The target is a Streptomyces isochorismatase, or possibly one domain of it: MAMTLAQLRNDVADVLGEDPADIPDDENLVDYGLDSVRLMSLAGRWNRDHGIEVAVTDLSEEPALEKWAVLLGVTG

The starting antibody Fv, with VH and VL each numbered sequentially: VH: QVQLQQPGAELVMPGASVKLSCKASGYTFTSHFIHWVKQRPGEGLEWIGEIFARNGRTNDNQKFKGKATLTVDKSSSTAYMQLSSLTSEDSAVYYCARMGRLYTKEPPDDYWGQGTSVTVSS VL: DIQMTQSPSSLSASLGGKVTITCKASQDIDNFLAWYQHKPGKGPRLLIHYASILQPGIPSRFSGSGSGRDYSFSISNLEPVDIATYYCLQGSLLSTFGAGTKLELK

Every structure and binding effect here is computed rather than measured.

The first variant pairs VH Arg54→Lys with VL Leu94→Asn. The arginine forms a salt bridge with target Glu18, hydrogen-bonds to the Asp31 backbone and rests on Tyr32, while the leucine only grazes Ser36 and Val37. If these mutations are made, binding is likely to be poorer. Lysine keeps just the salt bridge, and VH Asn55 loses its bond to the target's Leu16 backbone. Arginine's flat guanidinium group may supply something that charge alone cannot.

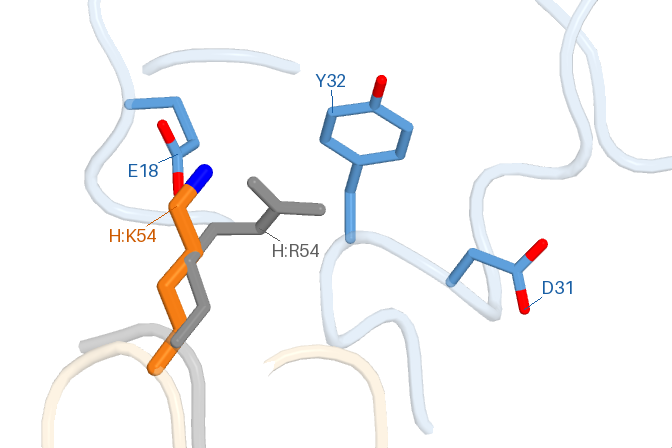
VH Arg54→Lys beside Glu18, Asp31 and Tyr32, with the old side chain gray, the new one orange and target residues blue. In every panel, a dashed line is a polar contact in that particular model; a bond that most other predictions lack is treated as absent in the text.

Next come VH Phe52→Leu and VL Asp30→Asn. The CDR-H2 phenylalanine lies across target Asp31, Tyr32 and Gly33, and the aspartate brushes Thr57. This pair is predicted to bind more loosely than the parent sequence. Leucine reaches only Gly33 and the asparagine stays peripheral, so losing the ring's broad face is the likelier cause.

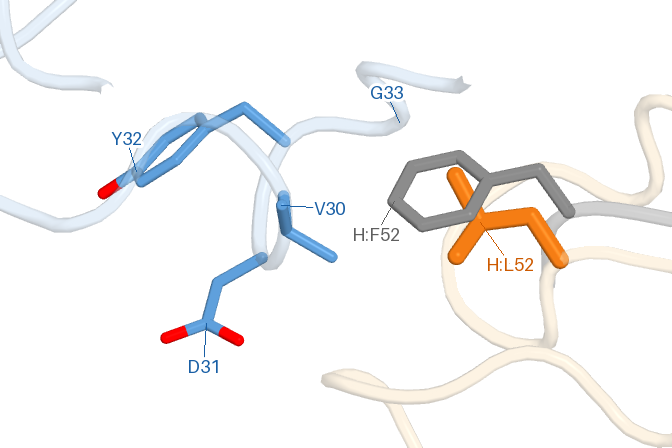
VH Phe52→Leu with target residues Val30 through Gly33.

VH Phe52→Pro replaces the same ring, together with VH Arg57→Lys. That arginine bonds to the target's Gly33 backbone, pairs with Asp35 and leans on Arg38 despite their like charges. Carrying both mutations, the modelled complex appears far less stable. No reliable pose emerges, though proline could plausibly distort CDR-H2 and lysine offers fewer hydrogen-bond donors.

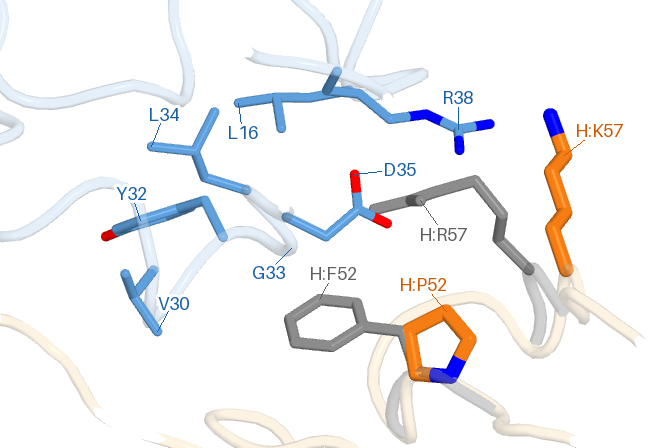
VH Phe52→Pro and Arg57→Lys, overlaid on the parent pose near target Tyr32, Gly33, Asp35 and Arg38.

VH Ser31→Thr and VH Arg101→Gly alter residues that touch target Asp31 and Val30, respectively. The computed result is weaker binding. Threonine still meets Asp31, but glycine makes no lasting contact, and nearby VH Tyr103 stops packing against target Ser60. I suspect the glycine, which gives up Val30 and may loosen CDR-H3.

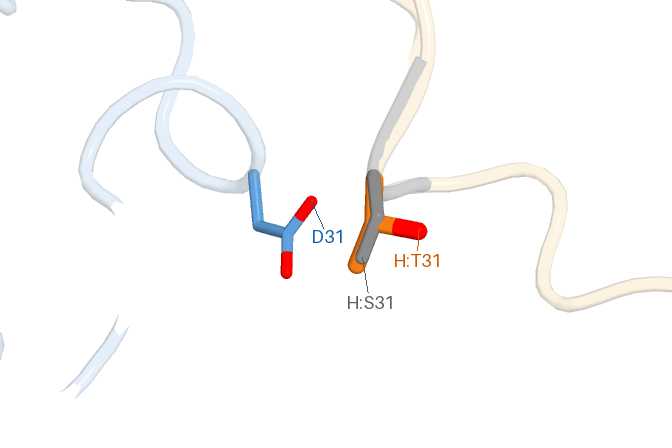
VH Ser31→Thr next to target Asp31.

VH Phe52→Tyr with VH Arg57→Ser returns to the residues covering the target's Asp31–Gly33 stretch and its Asp35 and Arg38. By the model's reckoning, this variant is a much weaker binder than the parent sequence. Its placement is uncertain. Serine cannot replace the salt bridge, and the tyrosine hydroxyl may fit badly, but the two effects cannot be separated.

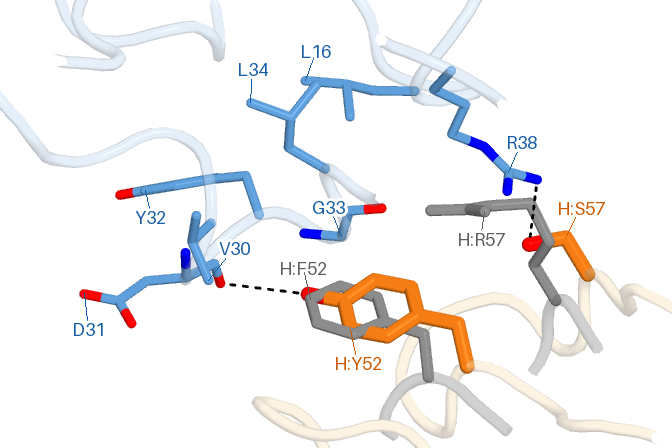
VH Phe52→Tyr and Arg57→Ser near target Tyr32, Gly33 and Arg38.

VH Arg54→Glu reverses the charge paired with target Glu18, while VH Thr104→Asp changes a residue that skims Ser60. With these mutations, binding is likely to be much poorer. There is no dependable pose to inspect, but repulsion is a reasonable guess, since both add negative charge facing an acidic surface.

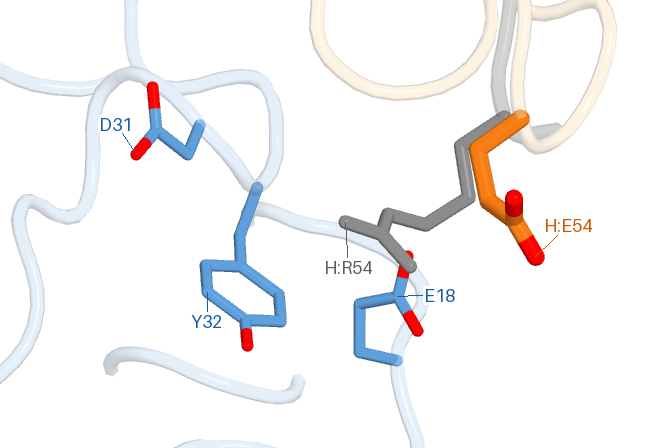
VH Arg54→Glu, overlaid on the parent pose by target Glu18, Asp31 and Tyr32.

Now take VH Arg101→Gln and VL Phe32→Leu. The arginine rests on target Val30, and the CDR-L1 ring sits against Val56 and Thr57 on a helix. The prediction is a far looser complex than the parent's. The model cannot place this variant with confidence. A smaller side chain may cover that helix poorly, although the glutamine could also be responsible.

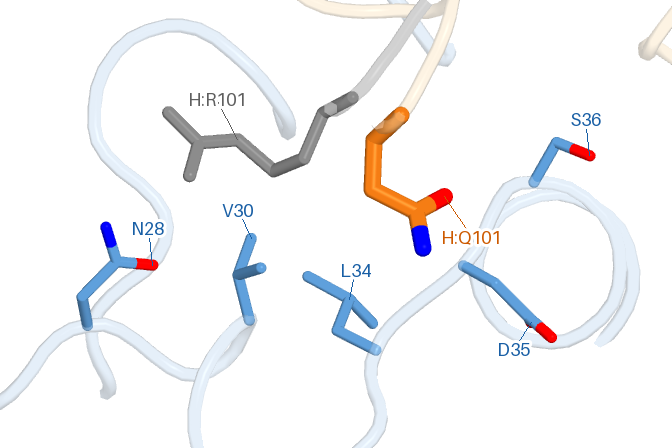
VH Arg101→Gln near target Val30, Leu34 and Asp35.

VH Ser31→Thr, at the contact with target Asp31, comes up again, now with VH Tyr103→Phe. This CDR-H3 tyrosine packs against Asp35, Ser36, Leu39 and Ser60, and hydrogen-bonds to the Leu34 backbone and, through its own backbone, to Ser60. Carrying these mutations, the modelled complex appears more stable than the parent's. Phenylalanine gives up the Leu34 bond but adds packing on Val30 and Leu34, suggesting that this largely greasy site suits a plain ring. Threonine keeps Asp31 and may contribute too. Elsewhere, VH Asn55 gains a bond to target Glu18. This variant becomes the parent sequence.

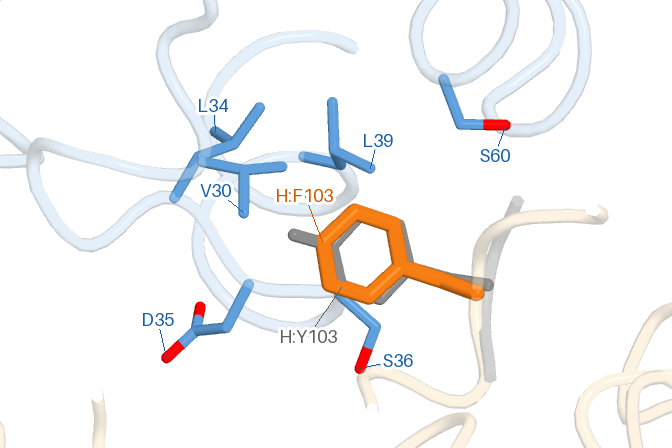
VH Tyr103→Phe among target Val30, Leu34, Leu39 and Ser60.

On the light chain, VL Asp30→Leu replaces a residue now resting on target Thr57, and VL Ser92→Leu replaces one whose backbone bonds to Ser36. For this pair, the calculation gives tighter binding. VL Leu30 settles against Val56, while VL Leu92 keeps the backbone bond and reaches Met40. Both probably help by covering exposed hydrophobic side chains on the target's helices, and both are carried forward.

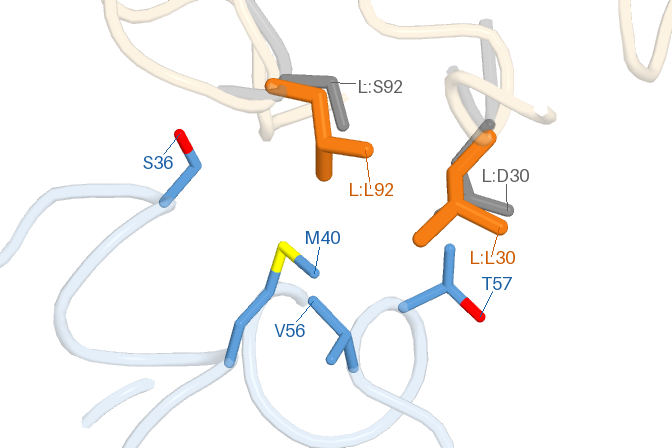
VL Asp30→Leu and Ser92→Leu with target Ser36, Met40, Val56 and Thr57.

VH Phe52→Glu and VH Phe103→Trp change the ring on target Tyr32 and Gly33 and the ring between Val30, Leu39 and Ser60. By the model's reckoning, the result is a much weaker binder. Tryptophan retains the same partners, whereas glutamate trades its packing for a salt bridge with Arg38, and VH Arg54 slips off Tyr32. That points toward the glutamate, though tryptophan's bulk is not ruled out.

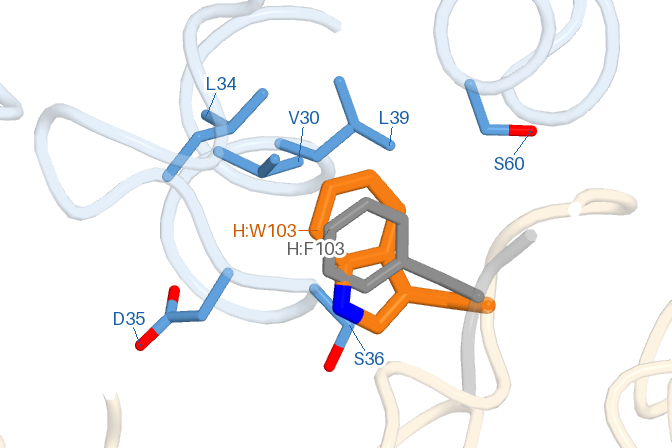
VH Phe103→Trp among target Val30, Leu34, Leu39 and Ser60.

VH Asn55→Gln lengthens the residue bonded to target Glu18, and VH Arg57→Asp reverses the charge beside Gly33, Asp35 and Arg38. If both are made, binding is likely to be poorer. Glutamine keeps Glu18 and adds the Leu16 backbone. Aspartate pairs with Arg38, but the Gly33 and Asp35 links disappear, as does VH Asn59's bond to Arg38. Relieving the like-charge encounter apparently costs more than it returns.

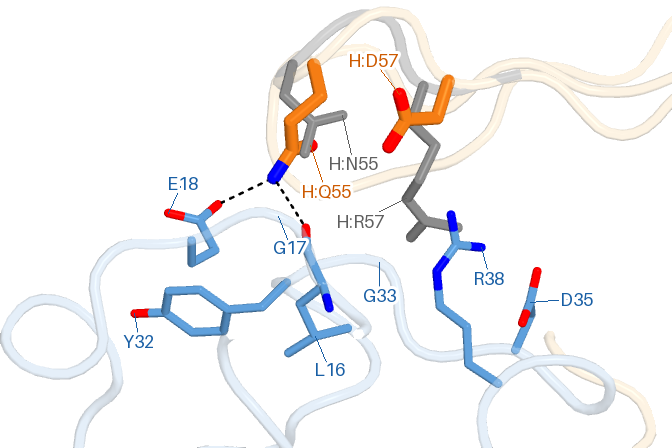
VH Asn55→Gln and Arg57→Asp near target Leu16, Glu18, Asp35 and Arg38.

VH Arg57→Gln neutralizes that same partner of target Asp35, while VH Phe103→Tyr restores the hydroxyl on the ring by Val30 and Leu39. This combination is predicted to be looser than the parent sequence. Glutamine bonds only to Arg38, and tyrosine holds no consistent contact. Since tyrosine sat well here in the starting design, losing the arginine's anchoring may be part of the trouble.

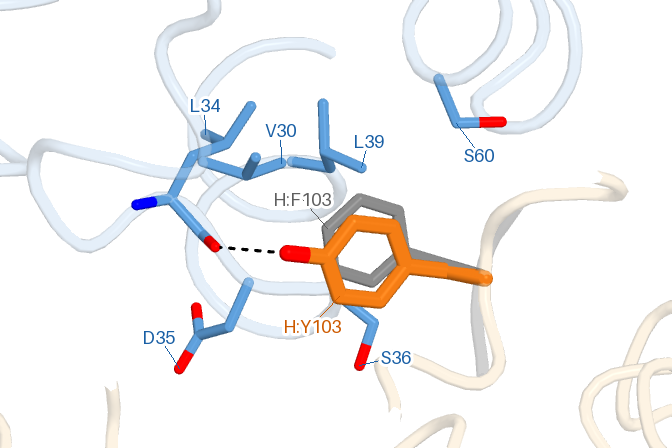
VH Phe103→Tyr with target Val30, Leu34, Leu39 and Ser60.

VH Phe103→Asn swaps that ring for a small amide, and VL Leu92→Thr shortens the side chain on target Met40. Carrying both, the modelled complex appears far less stable. No trustworthy pose is found, presumably because hydrophobic packing is withdrawn from both chains at once.

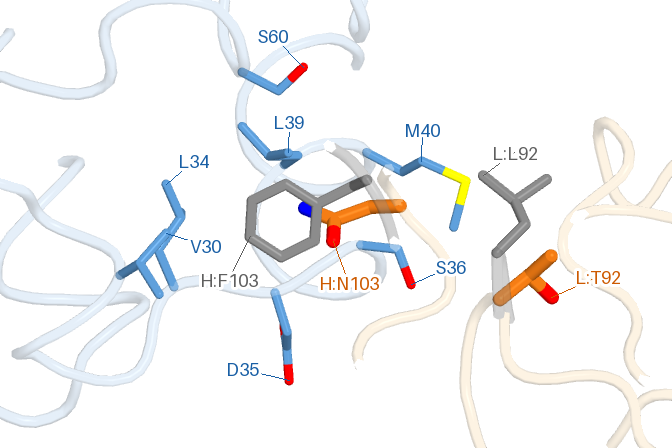
VH Phe103→Asn and VL Leu92→Thr near target Leu34, Leu39 and Met40.

Next are VH Lys105→Asp, at a salt bridge with target Glu61, and VL Leu94→Pro, at a glancing contact with Val37. Computed binding is much weaker. Neither new residue engages the target steadily, and the pose shifts: VH Glu50 picks up Arg38, while VH Arg57 lets go of Gly33 and Asp35. Repulsion from Glu61 or a proline kink in CDR-L3 could be behind the move.

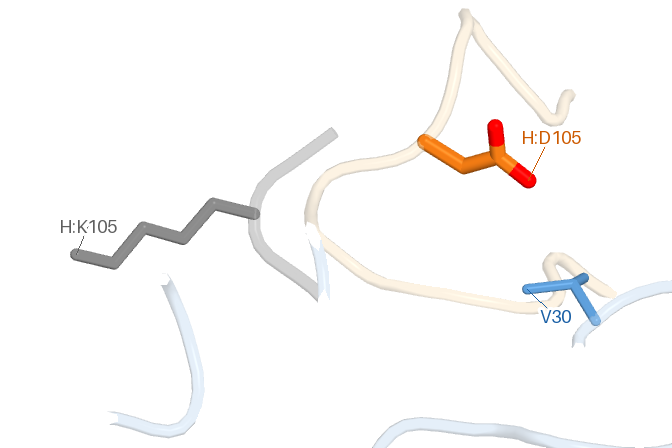
VH Lys105→Asp, with the parent overlaid on the new pose and target Val30 drawn.

VH Arg101→Asn and VH Thr104→Leu change the CDR-H3 residues that rest on target Val30 and skim Ser60. By the model's reckoning, this variant is a stronger binder than the parent sequence. Asparagine keeps the Val30 contact, and leucine lightly touches Val30, Ser60 and Pro63. Such modest contact changes do not really explain the gain. Both mutations are kept.

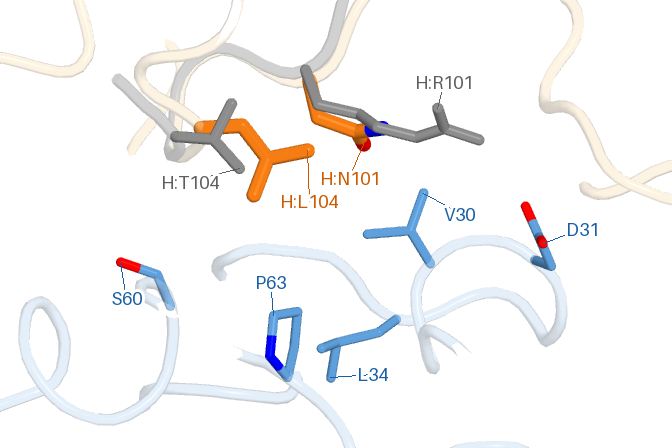
VH Arg101→Asn and Thr104→Leu near target Val30, Ser60 and Pro63.

That variant is the best overall, with a confidently modelled interface and much better predicted binding than the start. It carries VH Ser31→Thr, Arg101→Asn, Tyr103→Phe and Thr104→Leu, plus VL Asp30→Leu and Ser92→Leu.

Its sequence is: VH: QVQLQQPGAELVMPGASVKLSCKASGYTFTTHFIHWVKQRPGEGLEWIGEIFARNGRTNDNQKFKGKATLTVDKSSSTAYMQLSSLTSEDSAVYYCARMGNLFLKEPPDDYWGQGTSVTVSS VL: DIQMTQSPSSLSASLGGKVTITCKASQDILNFLAWYQHKPGKGPRLLIHYASILQPGIPSRFSGSGSGRDYSFSISNLEPVDIATYYCLQGLLLSTFGAGTKLELK

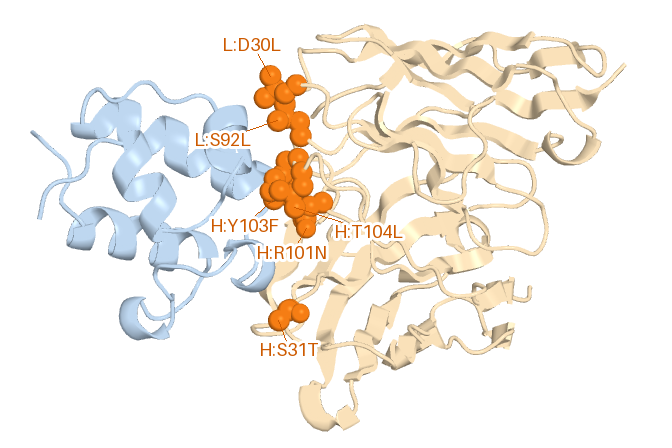
The final complex, with the target pale blue, the binder pale orange and side chains that differ from the start as orange spheres.

For this target, the predictions favor a hydrophobic center flanked by positive charges, with the caveat that mutations were only tested in pairs. Phenylalanine is preferred at VH 103, among target Val30, Leu34 and Leu39, and at VH 52, over Tyr32 and Gly33. The light chain does best with leucines at VL 30 and 92 covering Val56 and Met40, phenylalanine at VL 32, and backbone bonds from VL 91 and 92 to Ser36.

Around that center, the predictions favor arginines at VH 54 and 57 for target Glu18 and Asp35, lysine at VH 105 for Glu61, and asparagines at VH 55 and 59 for hydrogen bonding. VH 101 seems to need contact with Val30, but no charge. They argue against shrinking the aromatic anchors, swapping the CDR-H2 arginines for lysine, or putting proline into the contact loops. Every variant that adds an acidic side chain is predicted to bind less well, even when it gains a salt bridge with Arg38.